A lone histidine, set in a loop near small hydrophobic side chains, is the only aromatic residue at this site on methylmalonyl-CoA epimerase from Actinomycetes. The rest is a mix of loops and helices, rich in charged residues. All structures and binding effects described here are computed predictions, not measurements.

Target sequence: MPLLALDHVAVAVTNLDEALAHYREVWELEPAHVERVVDQGVDEAMLELAGSSLQLIAPSSPESTVASFLDKRGPGLHHVAYAVADLEAMLAHLRKRGVALIDEQPRVGGGGTRIAFVHPSANGGLLVELVERR

Starting design, an 82-residue minibinder: PTAKERKYEKKIRKKEELLRILRRLLEEVKKAIKEAKGDKKKEEELEALARRIQAKILRAEYLKDEHEGVLRRARRRRRAAQ

Backbone model:
Amino acid sequence: MPLLALDHVAVAVTNLDEALAHYREVWELEPAHVERVVDQGVDEAMLELAGSSLQLIAPSSPESTVASFLDKRGPGLHHVAYAVADLEAMLAHLRKRGVALIDEQPRVGGGGTRIAFVHPSANGGLLVELVERR
Amino acid sequence: PTAKERKYEKKIRKKEELLRILRRLLEEVKKAIKEAKGDKKKEEELEALARRIQAKILRAEYLKDEHEGVLRRARRRRRAAQ
């Protein structure tokens, strides 16, 4: 099962609007997409670069795992996302190899994409998101 | 305690119970691996089972930790409102 691309790097922030103003001022980057992702309890902004994206995520509810991340570590690098062609096949491949999955089935991510998170133990403590691309 | 606090207390207890079961099962599988020494096919099957159980333990631990975070934040909010 090949990884197709590095889809995005996600950075957790406490306030999405303040972070966007900072990226606009310092890096002259505007978001291509801003969305509340209800299933994940986050507000996210996608800043497109050549070949990949920077994702800013802020908690939209106290149940958000991003809130837990911020409590423990403060703002910073949250996860890396890899693009895959067939998410269900990739999850089956990982299960067969005994890889721990946070999401054992696909769920809905930003832009209606199908996603799943892999437990950080699989990659030396790195939280990995798998994003389905067609 | 609020309804949210009771909900997450229950979720945590369920994960604790699941973890006790999974950890005991993993120990049983580890014993079976030792007893199957010399039977390569059986060893491989049991080792694969052990890896799947370990994966379930890791997932359960991750989710329990998240629920504990939600509970702590809910308790903090309740106390601040008193």
């Amino acid at each position: 099962m090949p990884l197709l691309a590095l889809d995005h790097v996600a950075v957790a922030v406490t306030n999405l609007d303040e972070a966007l103003a900072h990226y606009r001022e310092v890096w002259e980057l505007e978001p291509a997409h801003v969305e509340r992702v209800v299933d994940q309890g986050v507000d996210e902004a996608m800043l497109e670069l050549a070949g990949s994206s920077l994702q800013l995520i802020a908690p939209s509810s106290p149940e958000s795992t991003v809130a837990s991340f911020l409590d423990k570590r403060g703002p910073g690098l949250h996860h890396v996302a890899y693009a895959v062609a067939d998410l269900e096949a990739m999850l089956a491949h990982l299960r067969k190899r005994g890889v721990a999955l946070i999401d054992e089935q696909p769920r809905v991510g930003g832009g209606g994409t199908r996603i799943a998170f892999v437990h950080p133990s699989a990659n030396g403590g790195l939280l990995v998101e798998l994003v389905e691309r067609r | 305690p609020t309804a949210k606090e009771r909900k997450y207390e229950k979720k945590i207890r369920k994960k604790e119970e699941l973890l006790r079961i999974l950890r005991r099962l993993l120990e049983e599988v580890k014993k079976a691996i030792k007893e199957a020494k010399g039977d390569k096919k059986k060893e491989e099957e049991l080792e694969a089972l052990a890896r799947r159980i370990q994966a379930k333990i890791l997932r359960a631990e991750y989710l329990k930790d998240e629920h504990e975070g939600v509970l702590r934040r809910a308790r903090r909010r309740r106390r601040a409102a008193q």

Every swap is made in the binder, on the working design, meaning the best one so far. Swapped positions lie on the binder's second helix unless noted.

## Mutant 1: positions 65 and 73

The swaps are aspartate 65 to arginine and arginine 73 to glutamate. Asp65 forms a salt bridge with the target's Lys72. Arg73 forms one with target Asp71, hydrogen-bonds to Ser68 and the Pro62 backbone, and rests against Ala67.

Predicted binding is greatly reduced, and the model cannot place the binder reliably. Both swaps set like charges face to face, which probably turns attraction into repulsion.

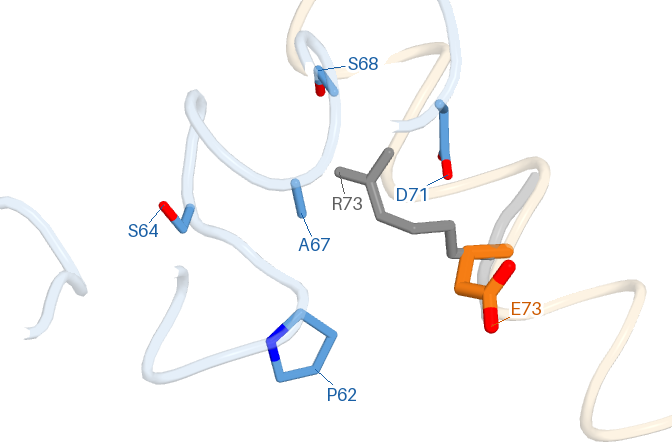
Arginine 73 to glutamate, laid onto the earlier design's pose near target Pro62, Ser68 and Asp71, with the old side chain gray, the new one orange and target residues blue. Only one of the repeated predictions is pictured each time, with dashes for its possible hydrogen bonds; a bond that most other predictions lack is treated as absent in the text.

## Mutant 2: positions 58 and 66

This mutant changes leucine 58 to tyrosine and glutamate 66 to arginine. Leu58 lies against the target's Ala100 and His119, while Glu66 touches Thr65 and hydrogen-bonds to Ser68.

Against the working design, the prediction is far worse. No dependable pose emerges. A long, positive side chain may fit poorly beside target Ser68, but the two swaps cannot be separated here.

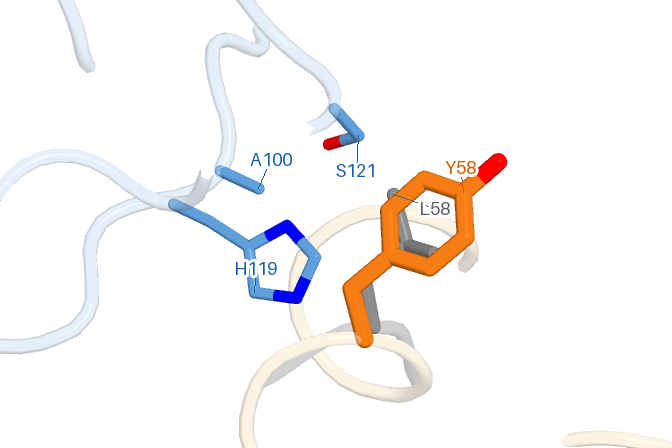
Leucine 58 to tyrosine, beside target Ala100, His119 and Ser121.

## Mutant 3: positions 48 and 66

Here the swaps are alanine 48 to leucine and glutamate 66 to histidine. Ala48 has no lasting contact, and Glu66 meets the target's Thr65 and Ser68.

The model suggests this mutant may well bind more tightly, and it becomes the working design. His66 keeps both contacts and adds a hydrogen bond to the backbone of target Glu63, while Leu48 grazes Lys96, Arg97 and Gly98. Either the extra bond or the longer hydrophobic reach could account for the gain.

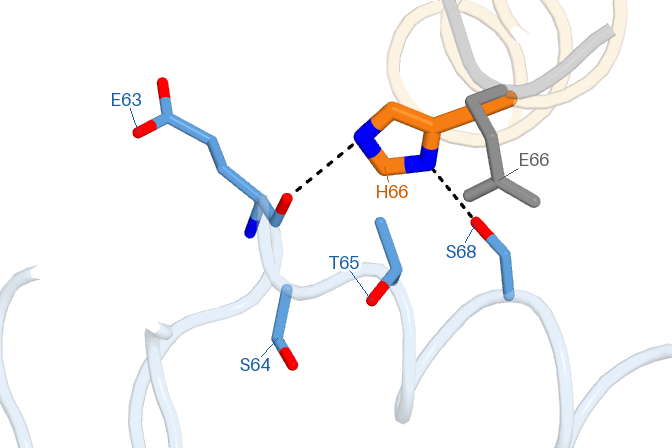
Glutamate 66 to histidine, with target Glu63, Thr65 and Ser68.

## Mutant 4: positions 48, 52, 55 and 59

Four swaps come together: leucine 48 to valine, arginine 52 to lysine, alanine 55 to leucine and arginine 59 to tyrosine. Leu48 and Arg52 skim the target around Lys96, and Ala55 sits on its Ala100. Arg59 lies along target Leu101, Ile102 and Glu104, hydrogen-bonding to the Ile102 backbone.

This is probably a much worse binder by the prediction, and its placement is uncertain. Leu55 may crowd a close approach, and Tyr59 may fail to reproduce arginine's backbone bond.

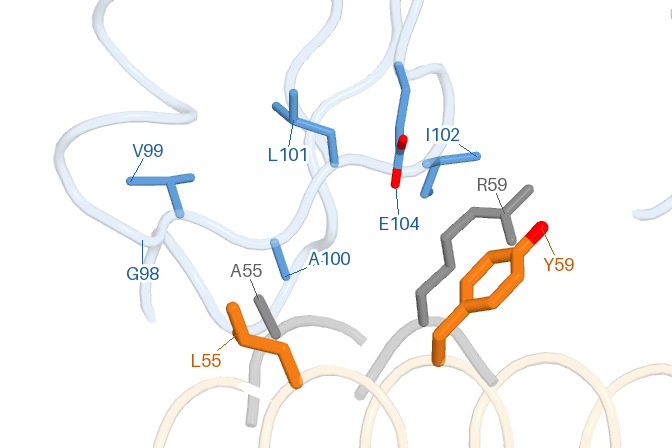
Arginine 59 to tyrosine and alanine 55 to leucine, along target Ala100, Leu101, Ile102 and Glu104.

## Mutant 5: positions 48 and 70

The swaps are leucine 48 to glutamate and valine 70 to alanine. Leu48 brushes the target from Lys96 to Gly98, and Val70 rests on its Glu63.

The mutant is expected to associate far less readily. Glu48 only grazes target Lys96, forming no salt bridge, and Ala70 hardly reaches Pro62 and Glu63. Lost hydrophobic packing is a plausible cause.

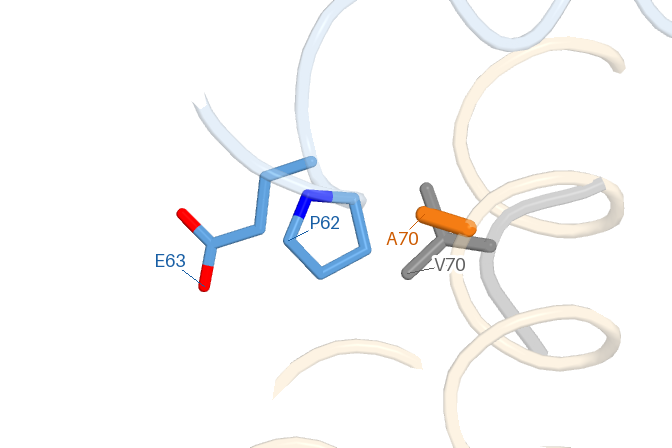
Valine 70 to alanine, near target Pro62 and Glu63.

## Mutant 6: positions 67 and 76

This pair is histidine 67 to tyrosine and arginine 76 to alanine. His67 has no regular partner on the target, whereas Arg76 forms a salt bridge with its Asp71.

With both in place, the binder roughly matches the working design in predicted binding, and neither is kept. Neither new residue holds a contact. The bridge seems dispensable, perhaps because binder Arg73 also pairs with target Asp71.

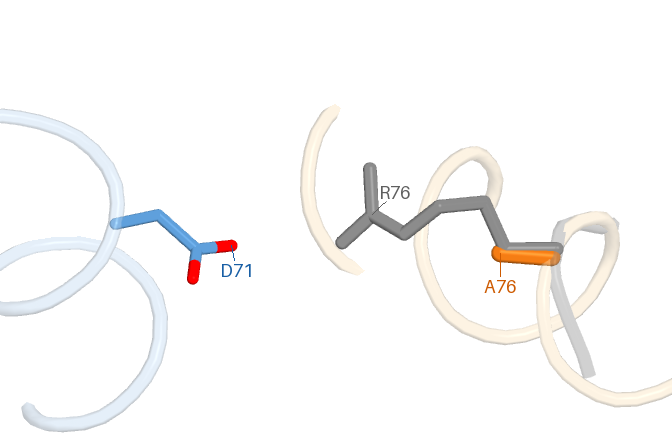
Arginine 76 to alanine, opposite target Asp71.

## Mutant 7: positions 4 and 63

The swaps are lysine 4 to alanine, on the first helix, and leucine 63 to phenylalanine. Lys4 forms a salt bridge with the target's Glu63, and Leu63 makes no consistent contact.

Predicted binding is enhanced, and both swaps carry forward. Phe63 reaches target Ile102. Ala4 loses the bridge, but binder Tyr8 now hydrogen-bonds to target Glu63, while binder Tyr62 leaves His119. The added hydrophobic contact and the replacement bond may together outweigh the losses.

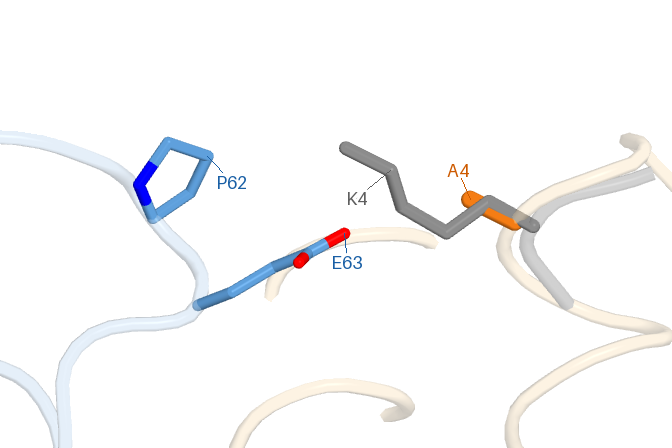
Lysine 4 to alanine, near target Pro62 and Glu63.

## Mutant 8: positions 52, 56, 59 and 65

This mutant changes arginine 52 to lysine, lysine 56 to valine, arginine 59 to glutamine and aspartate 65 to tyrosine. Arg52 skims the target near Lys96, and Lys56 its Glu104. Arg59 holds the loop around target Ile102, and Asp65 pairs with Lys72.

The computed result is far worse than the working design. Lys52 keeps its light contacts and Val56 has none. Gln59 hydrogen-bonds to the backbone of target Leu101 and Ile102 but leaves Glu104, and Tyr65 merely leans on Lys72. Backbone bonds apparently cannot make up for the lost packing and charge pairing.

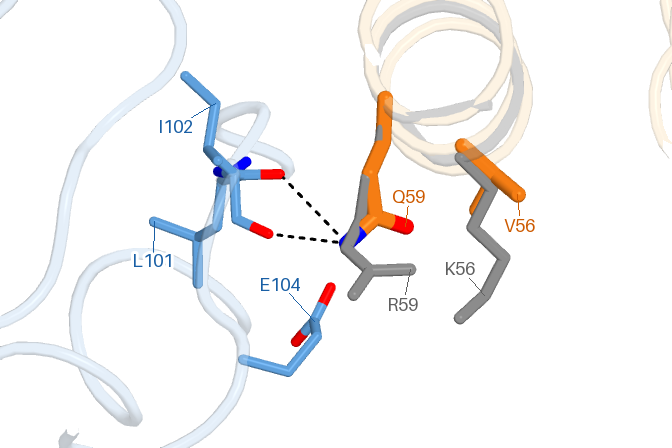
Arginine 59 to glutamine and lysine 56 to valine, beside target Leu101, Ile102 and Glu104.

## Mutant 9: positions 10 and 58

The swaps are lysine 10 to arginine, on the first helix, and leucine 58 to tyrosine. Lys10 stays clear of the target. Leu58 touches its Ala100 and His119, and bonds to His119 through the binder backbone.

The model suggests this mutant may well bind about as tightly as the working design, which stays. Arg10 remains out of contact, and Tyr58 trades the backbone bond for a contact with target Ser121. The ring evidently fits, which casts suspicion on Arg66 in mutant 2.

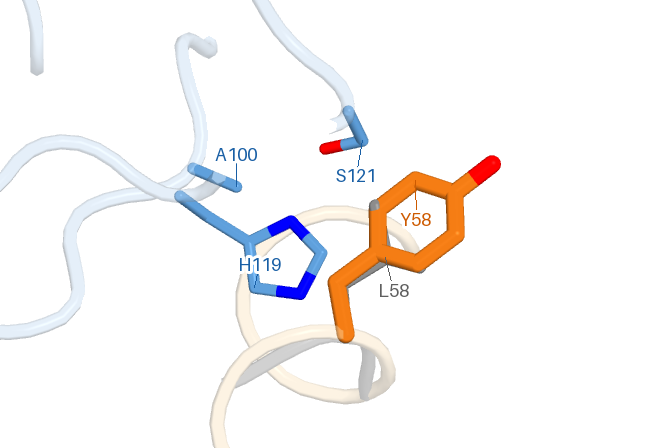
Leucine 58 to tyrosine, facing target Ala100, His119 and Ser121.

## Mutant 10: positions 58 and 59

Two neighbours change, leucine 58 to asparagine and arginine 59 to methionine. Leu58 covers the target's Ala100 and His119, and Arg59 spans Leu101 to Glu104.

The prediction points to a much worse binder, with no settled pose. Asparagine offers less hydrophobic surface, and methionine lacks arginine's charge and hydrogen-bond donors, so either could be responsible.

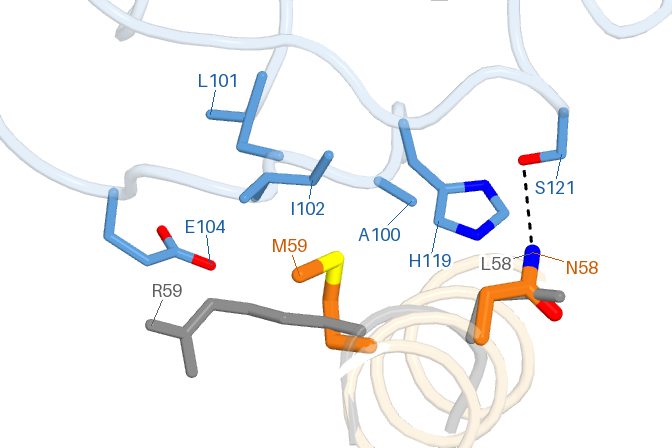
Arginine 59 to methionine and leucine 58 to asparagine, with target Ala100, Ile102, Glu104 and His119.

## Mutant 11: positions 52, 58, 67 and 74

The swaps are arginine 52 to glutamine, leucine 58 to tyrosine, histidine 67 to tyrosine and alanine 74 to leucine. Arg52 grazes the target's Arg95, Lys96 and Gly98, and Leu58 meets Ala100 and His119. His67 and Ala74 have no stable contacts.

This mutant is expected to associate more readily and becomes the working design. Leu74 settles on target Pro62, Tyr58 adds Ser121, Gln52 keeps its light contacts and Tyr67 has none. Binder Leu48 now rests on target Arg97, and binder Arg73 gains a bond to the Ser64 backbone. Both tyrosines appeared in neutral mutants, so the likelier contributors are the new proline contact and the removal of a positive charge beside a basic patch.

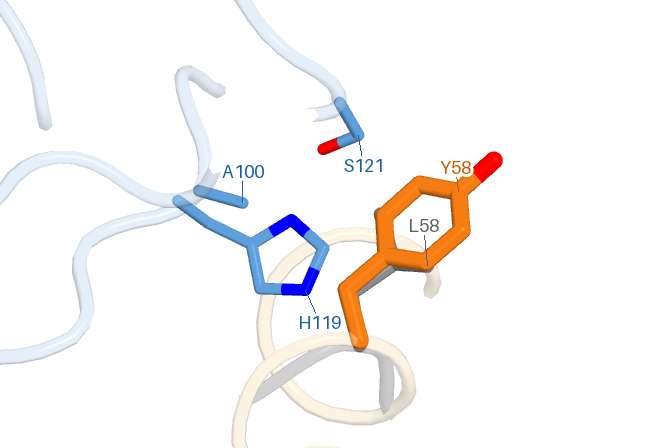
Leucine 58 to tyrosine, against target Ala100, His119 and Ser121.

## Mutant 12: positions 51, 52, 65 and 74

This set is arginine 51 to lysine, glutamine 52 to isoleucine, aspartate 65 to leucine and leucine 74 to glutamine. Arg51 and Gln52 brush the target between Arg95 and Gly98. Asp65 pairs with its Lys72, and Leu74 covers Pro62.

In the prediction, the binder falls far short of the working design. Lys51 and Ile52 stay marginal, Leu65 loses contact, and Gln74 only grazes target Glu63. Binder Arg73 also loses its Ser64 bond and its packing on Ser68. Giving up both the salt bridge and the proline contact probably loosens this end of the helix.

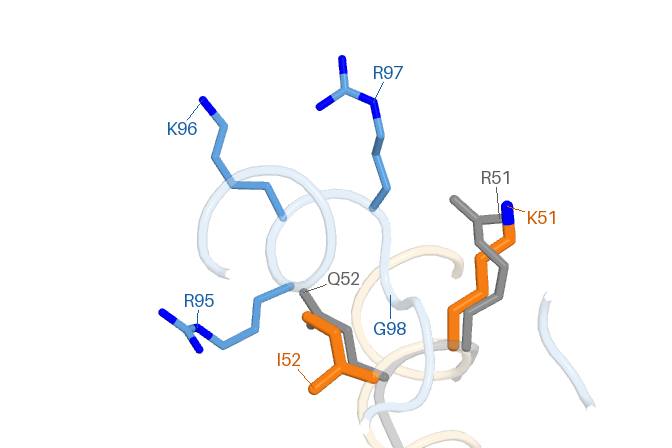
Arginine 51 to lysine and glutamine 52 to isoleucine, near target Arg95, Lys96, Arg97 and Gly98.

## Mutant 13: positions 62 and 74

The swaps are tyrosine 62 to histidine and leucine 74 to tyrosine. Tyr62 lies against the target's Ile102, and Leu74 against its Pro62.

Predicted binding is reduced. His62 still touches target Ile102, and Tyr74 keeps Pro62 while contacting and hydrogen-bonding to Glu63, which loses its bond to binder Tyr8. The new bond may simply displace the old, while the smaller histidine may cover isoleucine less well.

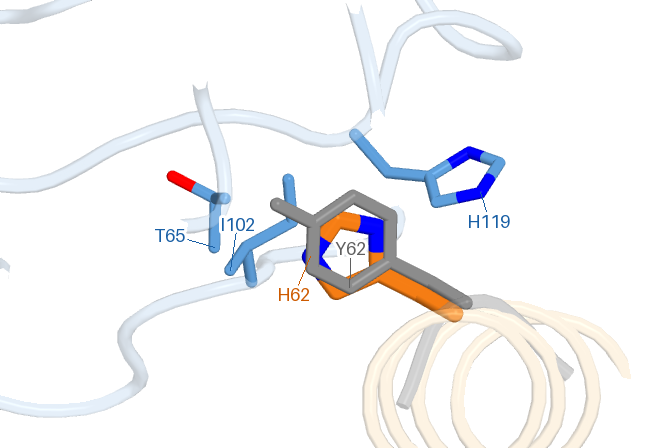
Tyrosine 62 to histidine, with target Thr65, Ile102 and His119.

## Mutant 14: positions 8, 48, 70 and 73

The swaps are tyrosine 8 to glutamate, on the first helix, leucine 48 to glutamate, valine 70 to glutamine and arginine 73 to serine. Tyr8 and Val70 meet the target's Glu63, and Leu48 its Arg97. Arg73 bonds to target Pro62, Ser64, Ser68 and Asp71.

The computed outcome is far worse, and no reliable complex is found. Serine is presumably too short for arginine's network, and Glu8 may repel target Glu63, though no swap is isolated.

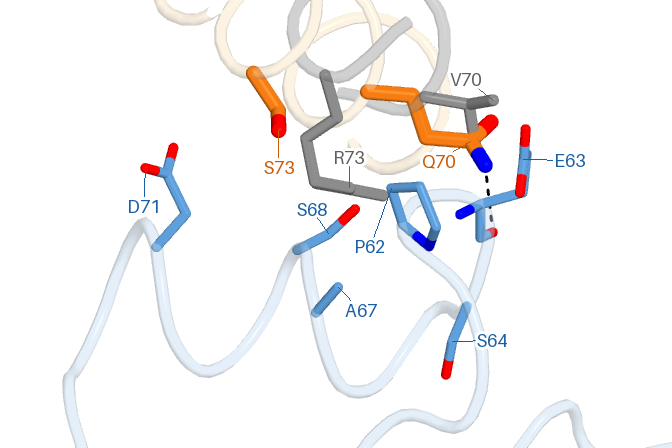
Arginine 73 to serine and valine 70 to glutamine, near target Pro62, Glu63, Ser68 and Asp71.

## Mutant 15: positions 58 and 77

This pair is tyrosine 58 to phenylalanine and arginine 77 to glutamine. Tyr58 contacts the target's Ala100, His119 and Ser121, and Arg77 its Pro62.

By the model, this mutant may well bind just as tightly, and the working design stays. Phe58 keeps all three contacts and regains the backbone bond to target His119, while Gln77 only skims Pro62. Neither the tyrosine hydroxyl nor Arg77 appears essential.

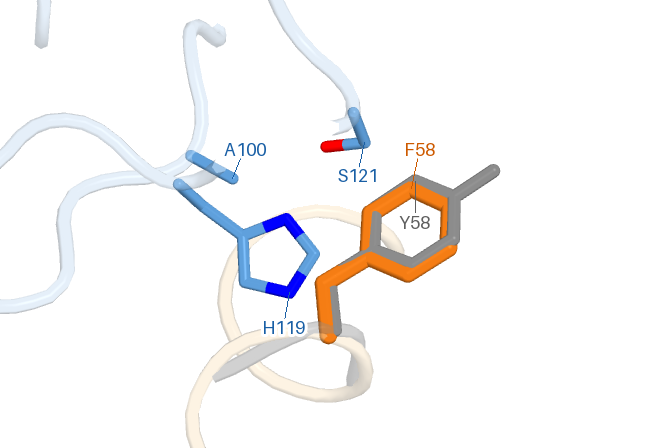
Tyrosine 58 to phenylalanine, beside target Ala100, His119 and Ser121.

## Mutant 16: positions 8 and 58

The swaps are tyrosine 8 to histidine and tyrosine 58 to asparagine. Tyr8 touches and hydrogen-bonds to the target's Glu63, and Tyr58 covers Ala100, His119 and Ser121.

This is probably a much worse binder, as modelled. His8 keeps the contact but not the bond. Asn58 bonds to target Ser121 and, through its backbone, to His119, yet leaves Ala100, and binder Asp65 loses its salt bridge. Hydrophobic bulk at position 58 may matter more than polar bonds, though His8 could share the blame.

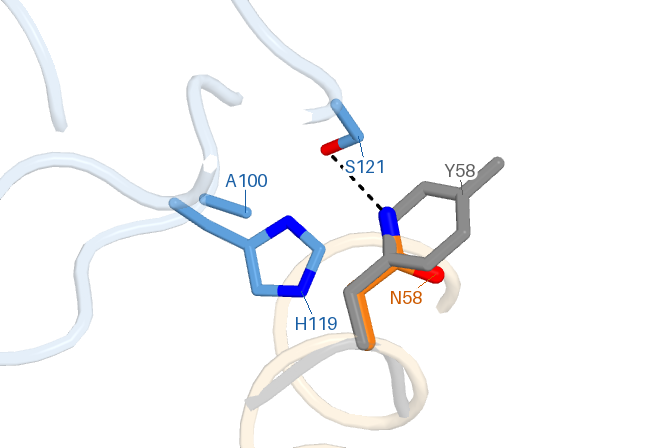
Tyrosine 58 to asparagine, with target Ala100, His119 and Ser121.

## Mutant 17: positions 55 and 73

This mutant changes alanine 55 to phenylalanine and arginine 73 to glutamine. Ala55 sits on the target's Ala100, and Arg73 ties its Pro62 loop to Ser68 and Asp71.

It is expected to associate far less readily, and its pose is unresolved. The ring likely crowds target Ala100, and glutamine cannot form the salt bridge.

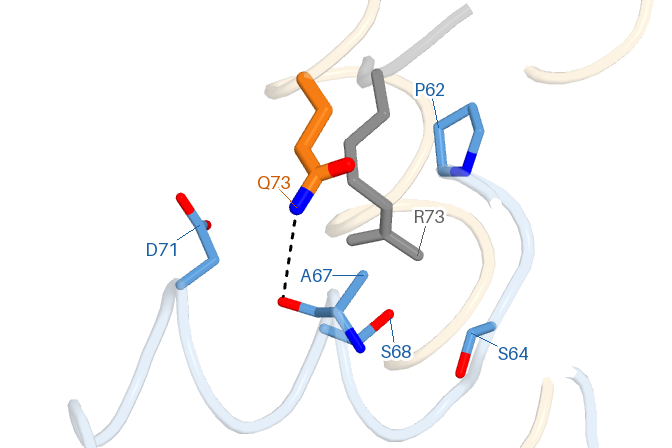
Arginine 73 to glutamine, near target Pro62, Ser64, Ser68 and Asp71.

## Mutant 18: positions 48 and 59

The swaps are leucine 48 to phenylalanine and arginine 59 to tyrosine. Leu48 rests on the target's Arg97, and Arg59 contacts Leu101 and Glu104 and bonds to the Ile102 backbone.

The binder greatly underperforms the working design in the prediction. Phe48 shifts to target Lys96, and Tyr59 touches only Ile102, without the bond. Binder Tyr62 regains His119, but that apparently does not offset the lost hold on the loop.

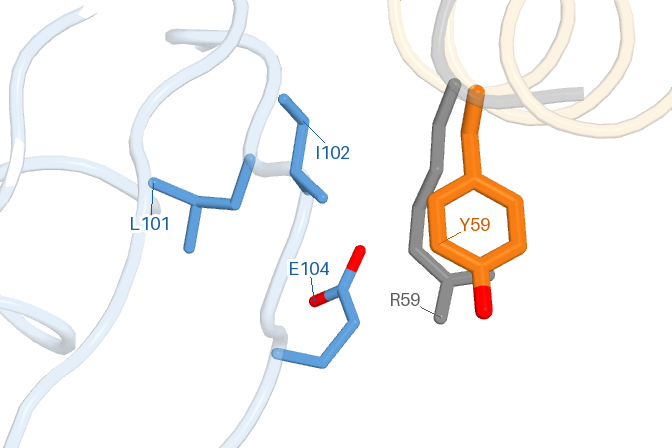
Arginine 59 to tyrosine, along target Leu101, Ile102 and Glu104.

## The final design

Mutant 11, which also carries the swaps of mutants 3 and 7, is the best overall. It is predicted to bind far better than the starting design, with a confidently modelled interface.

Final sequence: PTAAERKYEKKIRKKEELLRILRRLLEEVKKAIKEAKGDKKKEEELELLARQIQAKIYRAEYFKDHYEGVLRRLRRRRRAAQ

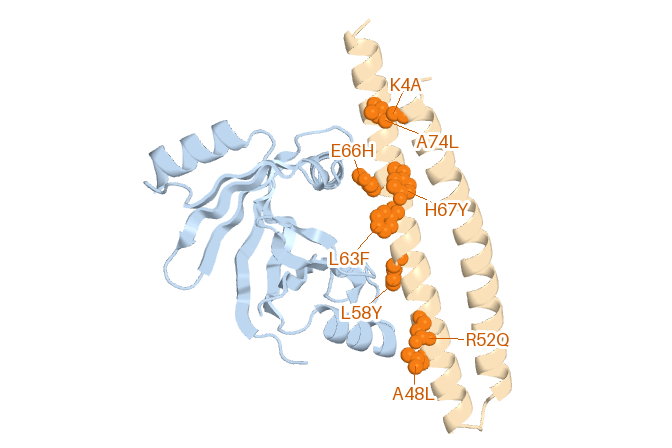
The final complex, with the target pale blue, the binder pale orange and side chains that differ from the start as orange spheres.

The predictions favor a long helix held by three charged residues: Arg59 along the target's Leu101 to Glu104, Asp65 against its Lys72, and Arg73 among its Pro62, Ser64, Ser68 and Asp71. Every mutant altering one of these fares far worse, though always alongside other swaps.

Around them, the predictions favor a small residue at binder position 55 and leucine or an aromatic ring at 58, over target Ala100 and His119. They favor rings at binder positions 62 and 63 against target Ile102, and leucine at 48 against Arg97. The target's Pro62 to Ser68 stretch suits the binder's Tyr8 and His66 for hydrogen bonds, and its Val70 and Leu74 for packing. Binder positions 10, 67, 76 and 77 appear forgiving.

The predictions argue against reversed charges at the salt bridges, bulk at binder position 55, asparagine at 58, glutamate at 48, arginine at 66, and trading hydrophobic packing for isolated polar bonds.